Researcher: The target is a LysM peptidoglycan-binding domain-containing protein from Mycolicibacterium, possibly just one domain of it, and the binder is a 79-residue minibinder.

Target sequence: AGGVVGSDAVIPGWLAVVQVHTGESLQQVAQRVAPDAPVGDVVDRIRELNELDSVTLAAGQTLIAPVA

Starting binder: MEKFKSEKERRKEIMKEFRLAFLTLLNNFKDGKMSGDEFDKIIKKLFRVIRRIAKKNGIPDSEFDDYIYKAFKWAEKQQ

Here is the predicted structure of the unmutated complex.
Amino acid sequence: AGGVVGSDAVIPGWLAVVQVHTGESLQQVAQRVAPDAPVGDVVDRIRELNELDSVTLAAGQTLIAPVA
Amino acid sequence: MEKFKSEKERRKEIMKEFRLAFLTLLNNFKDGKMSGDEFDKIIKKLFRVIRRIAKKNGIPDSEFDDYIYKAFKWAEKQQ
């Protein structure tokens, strides 16, 4: 929704509650929920939204994620 | 050149973000994918996130509770 003018790499979009699949990394979650956005930016956004201390995820863990 | 988004349009966009978050939360709970303890944890975190988003977008604290209430009630009605 930010269009061409915004300077933010990840523009506010839809937020959703999603679950981590078995064996899924944070990078894989990011690619699944926002495939059109740069994966690094999406990963950073997920870490910020959930206040994650590390990139290690448990299967079935619930996250707040941006959905494109 | 100045880009005008009316406050009404900006509020609608933010409401849609809140609506989807609450809808997906309730769906996970209804489907049995989430314990009551997990639900309580994630909804508190979601409130914190939404407050931050509202502040960043200039929504006053006096209107914040109304936005949350409406988004959650909308999501409940989809159940």

Where do they meet?

Modeller: The binder's first helix lies along target residues Gly13 to Val17, where a loop runs into a strand. Its second helix covers the target's Thr62 and Ile64 and reaches Leu49 to Glu51. All structures here, and all effects on binding, are computed rather than measured.

Researcher: Call the best design so far the parent. What does the replacement E17R do?

Modeller: Glu17, in the first helix, rests against the target's Gly13 and Trp14. The variant scores above the starting design and becomes the parent. Arginine keeps both contacts, reaches target Ile11 and hydrogen-bonds to the backbone of Pro12. It probably helps because it is longer and can donate a hydrogen bond to a carbonyl, which glutamate cannot.

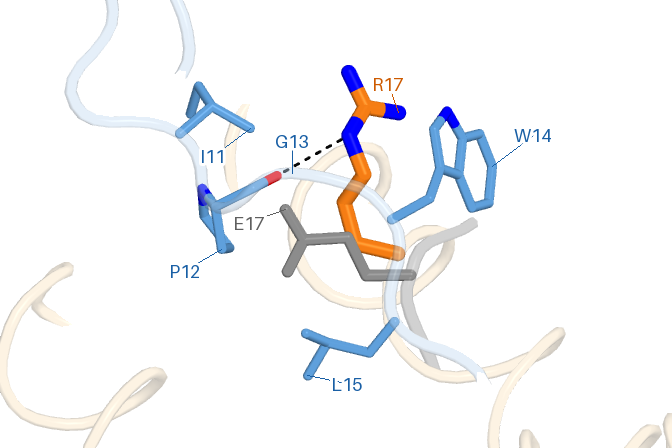
E17R beside target Ile11 to Leu15, with the old side chain gray, the new one orange and target residues blue. Only one of the repeated predictions is pictured each time, with dashes for its possible hydrogen bonds; the text counts only contacts that most of the models share.

Researcher: What about F4Y, K16E and R48G together?

Modeller: Phe4, in the opening loop, touches target Ile11, Lys16 in the first helix grazes target Trp14, and Arg48 in the second forms a salt bridge with target Glu51. The combination scores far below the parent. Tyr4 and Gly48 hold no stable contacts, Glu16 remains marginal, and binder Lys33 stops resting against target Gln19. The lost salt bridge and a helix-loosening glycine are plausible causes, though neither is isolated.

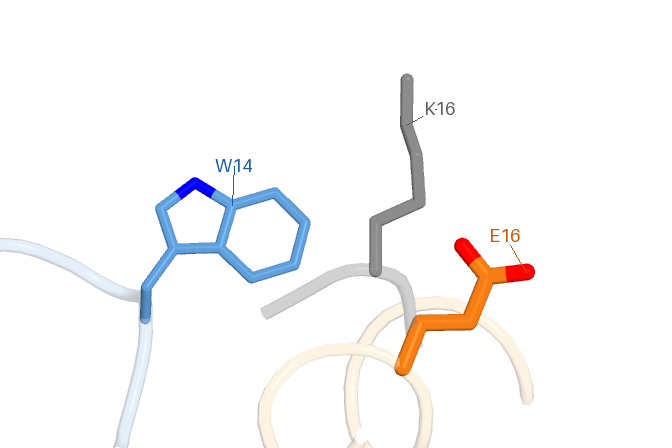
K16E beside target Trp14.

Researcher: And I14L, L20F and N57Y?

Modeller: In the first helix, Ile14 meets the target's Ile11 and Pro12, and Leu20 its Trp14 and Ala16. Asn57, in the second, skims target Val10 to Pro12. This variant scores level with the parent, which stays. Leu14 keeps only Pro12, Phe20 adds target Leu15, and Tyr57 settles on Val10 and Pro12, while binder Ala21 loses its backbone hydrogen bond to Leu15. Gains and losses may be cancelling.

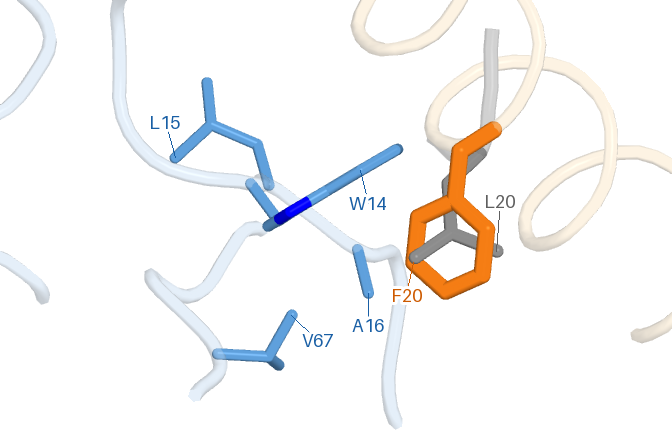
L20F with target Trp14, Leu15, Ala16 and Val67.

Researcher: How does K41R fare?

Modeller: Lys41, in the second helix, has no lasting contact with the target. The replacement is predicted to be tolerated, but is not kept. Arginine finds no partner either and preserves the charge, which probably explains the unchanged result.

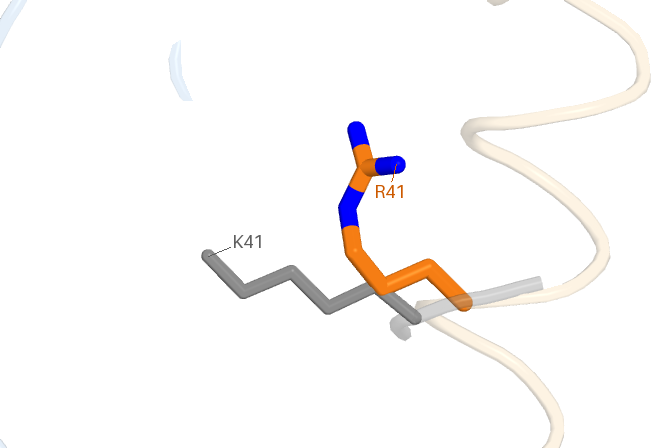
K41R, with no target residue near enough to draw.

Researcher: What happens with F4A, E38N and K56Y?

Modeller: Phe4 leans on target Ile11. In the second helix, Glu38 brushes target Thr62 and Lys56 has no regular partner. The set is predicted to be severely damaging. No reliable bound arrangement emerges, so new contacts cannot be read. Removing the ring from Ile11 may contribute, but the other replacements could too.

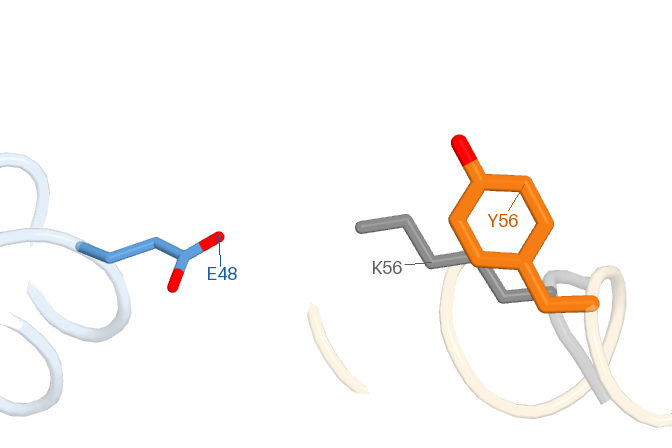
K56Y near target Glu48, with the variant laid onto the parent's pose.

Researcher: And K16R, I42S and R52M?

Modeller: Ile42, in the second helix, sits against the target's Val17 and Thr62, while Lys16 and Arg52 only graze its Trp14 and Glu48, respectively. The variant scores far below the parent and cannot be placed confidently on the target. Small, polar serine may leave a nonpolar patch uncovered, although its share of the loss is unknown.

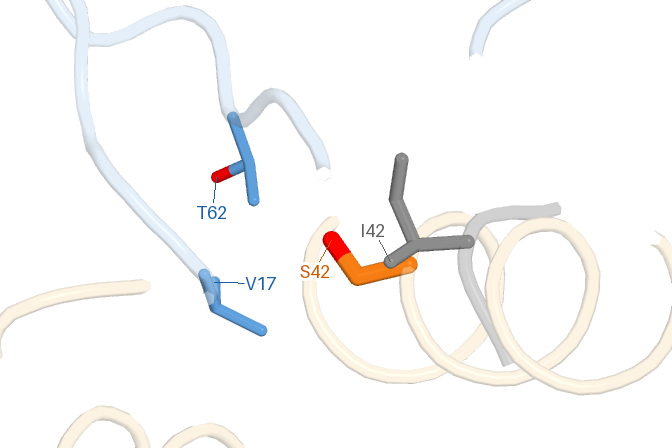
I42S with target Val17 and Thr62.

Researcher: What of K16D, L46R and R52Y?

Modeller: Leu46, in the second helix, presses on target Ile64, and Lys16 and Arg52 have the same glancing contacts. These replacements are predicted to be heavily damaging, and the binding geometry becomes uncertain. One possible cause is the cost of burying a charged arginine against isoleucine.

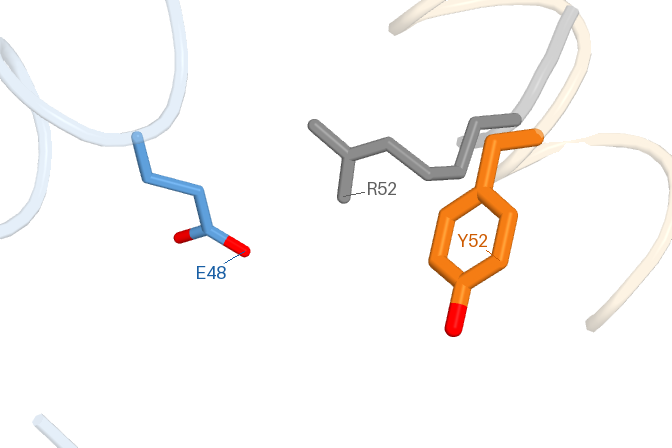
R52Y near target Glu48, with the variant superimposed on the parent's pose.

Researcher: How about I14Q, K33P and M34F?

Modeller: Ile14 covers target Ile11 and Pro12. In the loop between the helices, Lys33 touches target Gln19 and Met34 touches target Thr62. The result scores far below the parent, with no dependable model of the complex. Glutamine may suit the nonpolar patch poorly, or proline and the bulky ring may distort the loop.

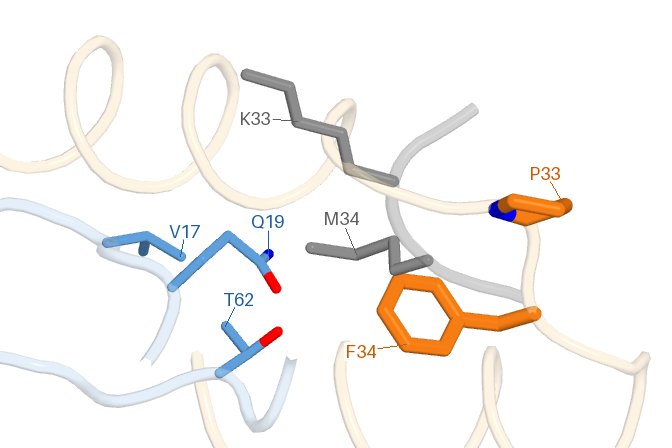
M34F and K33P near target Val17, Gln19 and Thr62, with the variant laid onto the parent's pose.

Researcher: What does T24S do?

Modeller: Thr24, in the first helix, contacts the target's Ala16 and Val17 and hydrogen-bonds to the Val17 backbone. The variant scores below the parent. Serine keeps the hydrogen bond and Ala16 but loses the packing against Val17, suggesting that threonine's methyl group fills useful space.

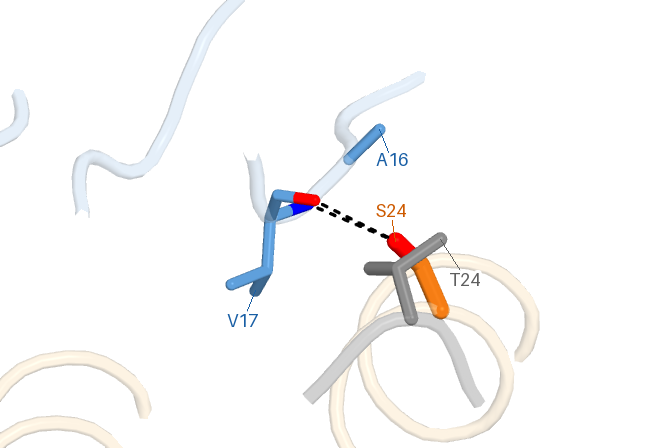
T24S with target Ala16 and Val17.

Researcher: And I14L by itself?

Modeller: Ile14 spans target Ile11 and Pro12. Replacing it is predicted to be damaging. Leucine holds only Ile11, and binder Leu20 slips off target Ala16. Since leucine and isoleucine are the same size, the position of the branch probably matters.

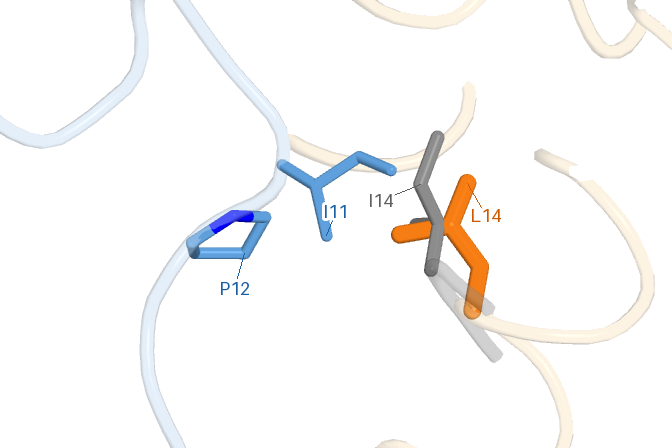
I14L with target Ile11 and Pro12.

Researcher: What comes of K16M, N28L and N57Y?

Modeller: Lys16 grazes target Trp14, Asn28 in the first helix hydrogen-bonds to the backbone of target Val17, and Asn57 skims target Val10 to Pro12. This variant scores far above the parent and takes its place, carrying E17R along.

Met16 still only brushes Trp14. Leu28 trades the hydrogen bond for packing against the target's Val17 and Gln19. Tyr57 lies across its Val10, Ile11 and Pro12 and hydrogen-bonds to the backbone of its Ser7. Binder Arg10 gains a hydrogen bond to the Val10 backbone and binder Glu38 one to target Thr62, while binder Lys33 and Ile42 stop packing against Gln19 and Val17, respectively. Fuller coverage of nonpolar surface is the likely benefit, but no single replacement can take the credit.

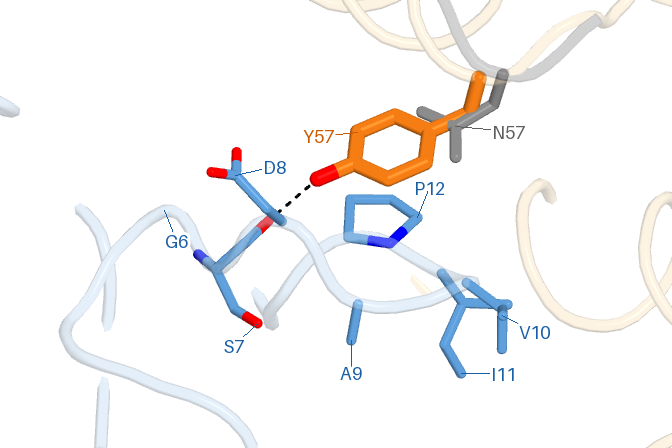
N57Y beside target Gly6 to Pro12.

Researcher: How does L20F do on this parent?

Modeller: Leu20 now rests on target Ala16. The replacement is predicted to be strongly damaging. The ring contacts target Trp14 and Leu15 instead. Despite gains elsewhere, binder Phe4 and Arg17 lose target Ile11, and binder Arg10 loses its hydrogen bond, so the extra bulk may pry the binder from the target's loop. The earlier variant containing L20F scored level, perhaps because N57Y offset it.

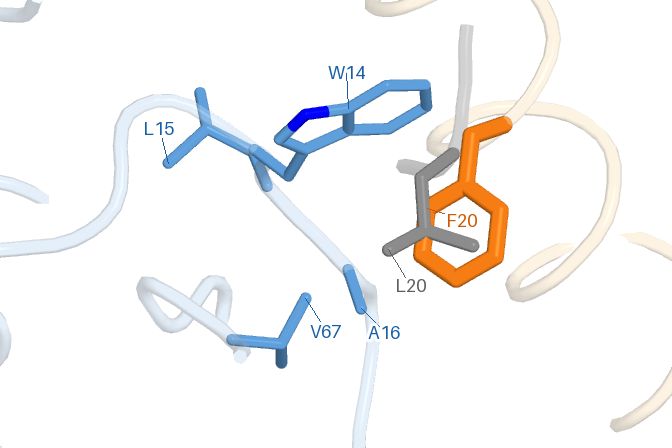
L20F among target Trp14, Leu15, Ala16 and Val67.

Researcher: And I42M?

Modeller: Ile42 sits on target Thr62. With methionine, the design scores far below the parent and has no trustworthy placement. Contacts cannot explain this, but together with the serine variant it suggests that the position needs compact, branched bulk.

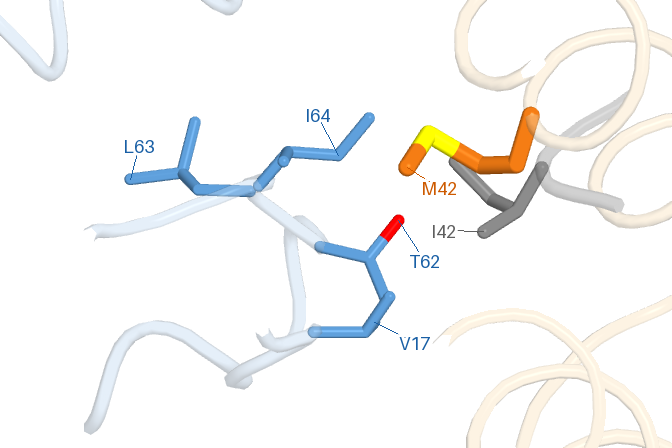
I42M with target Val17, Thr62, Leu63 and Ile64.

Researcher: What about M1L, T24S and K45R?

Modeller: Met1, at the binder's tip, touches target Val10, Thr24 holds target Ala16 and Val17, and Lys45 in the second helix lies on target Ile64. Together the replacements are predicted to be very damaging. Arg45 adds a hydrogen bond to the target's Asn50 backbone and a salt bridge to its Glu51. However, Leu1 disengages, Ser24 loses the Val17 packing, and binder Phe4, Arg10 and Ile14 lose contacts with target Val10 or Ile11. Those losses seem to outweigh the gains, and T24S was already unfavorable alone.

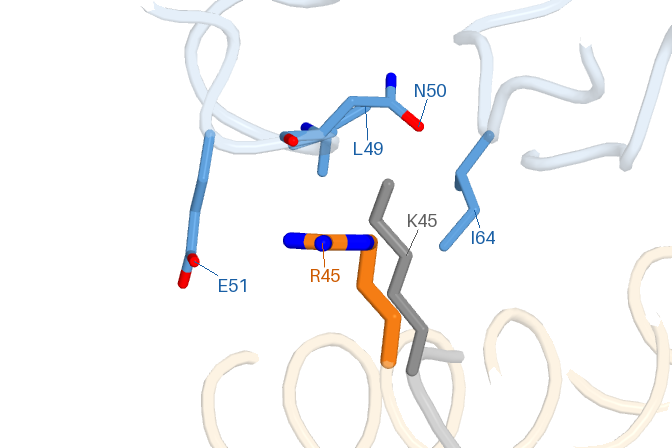
K45R with target Leu49, Asn50, Glu51 and Ile64.

Researcher: And R17L, K45R and K56S?

Modeller: Arg17 contacts the target's Ile11 and Trp14 and bonds to its Pro12 backbone. Lys45 lies on target Ile64, and Lys56 grazes target Asp8. The variant scores far below the parent. Leu17 touches target Trp14 and Leu15, Arg45 reaches target Asn50, and Ser56 has no partner. The binder shifts, again losing contacts at Val10 and Ile11. Leucine's side chain cannot make arginine's hydrogen bond, which may release that loop.

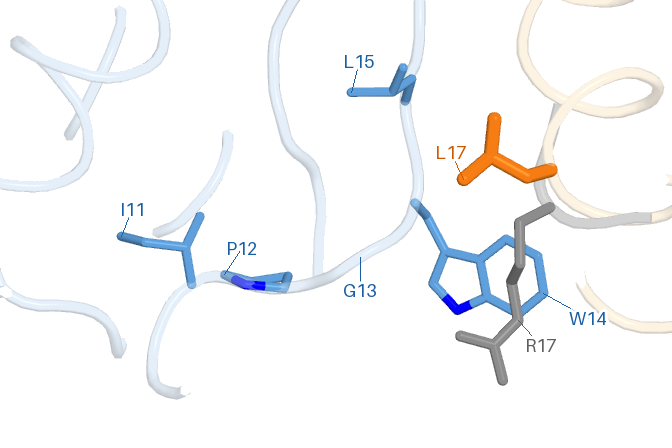
R17L beside target Ile11 to Leu15.

Researcher: What does K3H do?

Modeller: Lys3, in the opening loop, makes no persistent target contact. The variant scores about even with the parent and is not adopted. Histidine also stays free, which probably explains it. Binder Glu38 loses its hydrogen bond to target Thr62 at no evident cost.

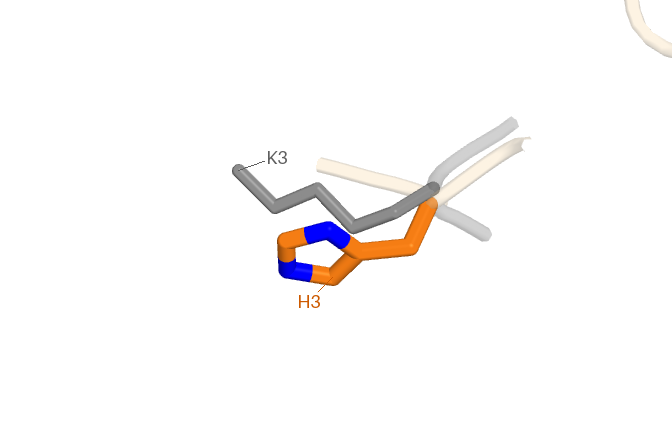
K3H, with no target residue close enough to show.

Researcher: And K45R alone?

Modeller: Lys45 rests on target Ile64. The replacement is predicted to be tolerated, and the parent stays. Arginine keeps Ile64, bonds to the target's Asn50 backbone and pairs with its Glu51. Such polar contacts may only repay the cost of displacing water. This also makes K45R an unlikely sole cause of the earlier losses.

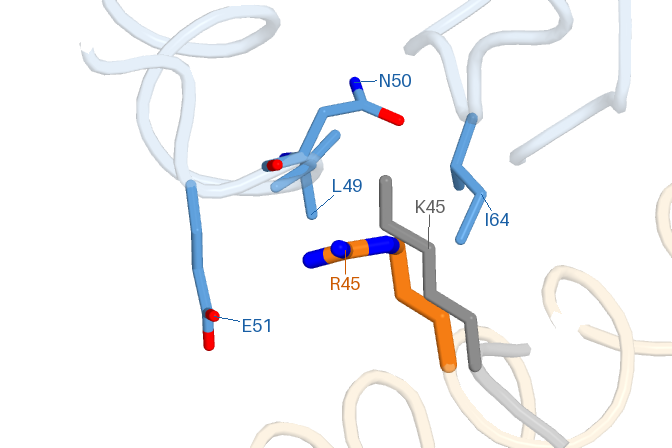
K45R beside target Leu49 to Glu51 and Ile64.

Researcher: How about K3H, M15T and K56D?

Modeller: Lys3 and the first helix's Met15 lack stable target contacts, and Lys56 just reaches target Asp8. This set scores on a par with the parent and is not carried forward. None of the new residues engages the target, so they are probably peripheral. Binder Leu20 gains target Trp14, while binder Phe18 loses target Leu15.

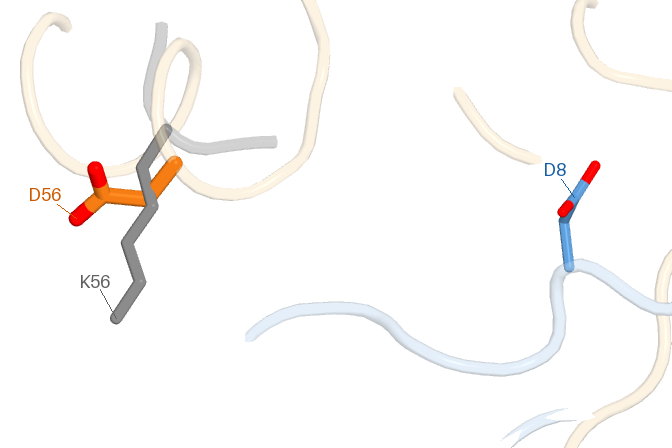
K56D near target Asp8.

Researcher: And M1L alone?

Modeller: Met1 touches target Val10. Leucine is predicted to be tolerated, without displacing the parent. It loses that contact, and binder Glu13 takes over from Phe4 against target Ile11. Met1 thus seems dispensable, leaving T24S the main suspect in the variant they shared, though the replacements may interact.

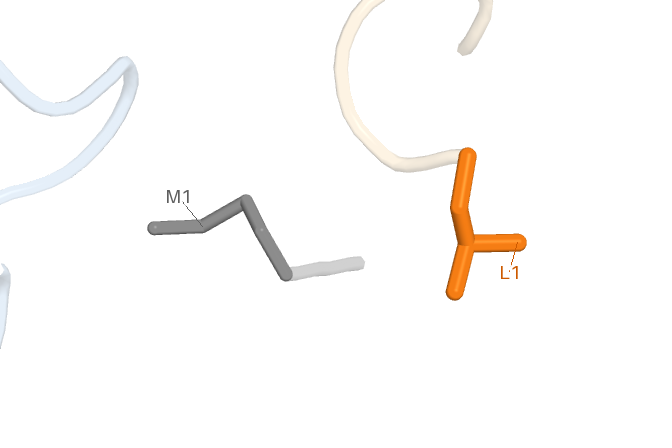
M1L, with the old binder laid onto the new pose and no target residue near enough to draw.

Researcher: Which design is best overall?

Modeller: The one carrying K16M, E17R, N28L and N57Y. It scores far above the start, and its interface is predicted with confidence.

Final binder: MEKFKSEKERRKEIMMRFRLAFLTLLNLFKDGKMSGDEFDKIIKKLFRVIRRIAKKYGIPDSEFDDYIYKAFKWAEKQQ

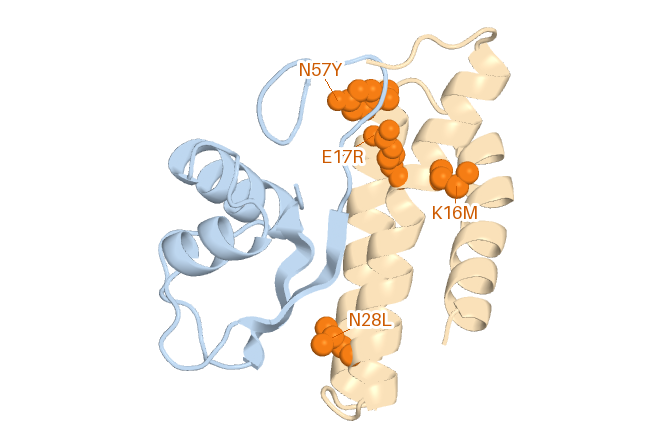
The final complex, with the target pale blue, the binder pale orange and side chains that differ from the start as orange spheres.

Researcher: So what does this target want from a binder?

Modeller: The predictions favor closely fitted nonpolar side chains combined with hydrogen bonds to the target's backbone. Over its Val10 to Pro12 loop, that means the binder's branched Ile14, a long hydrogen-bond donor in Arg17, and probably the aromatic Tyr57. Along the target strand from Leu15 to Gln19, they favor binder Leu20, Thr24 with both its hydroxyl and methyl, and possibly Leu28, with Ala21 bonding backbone to backbone. Against target Thr62 and Ile64, they favor binder Ile42 and probably a nonpolar Leu46, with Arg48 pairing with target Glu51 nearby.

They disfavor even modest changes of shape at binder positions 14, 20, 24 and 42. Removing Phe4 or Arg48, or putting a charge at position 46, looks risky, though only from combined replacements. Binder positions 1, 3, 15, 41 and 56 appear more forgiving, and extra polar contacts from position 45 bring no predicted gain.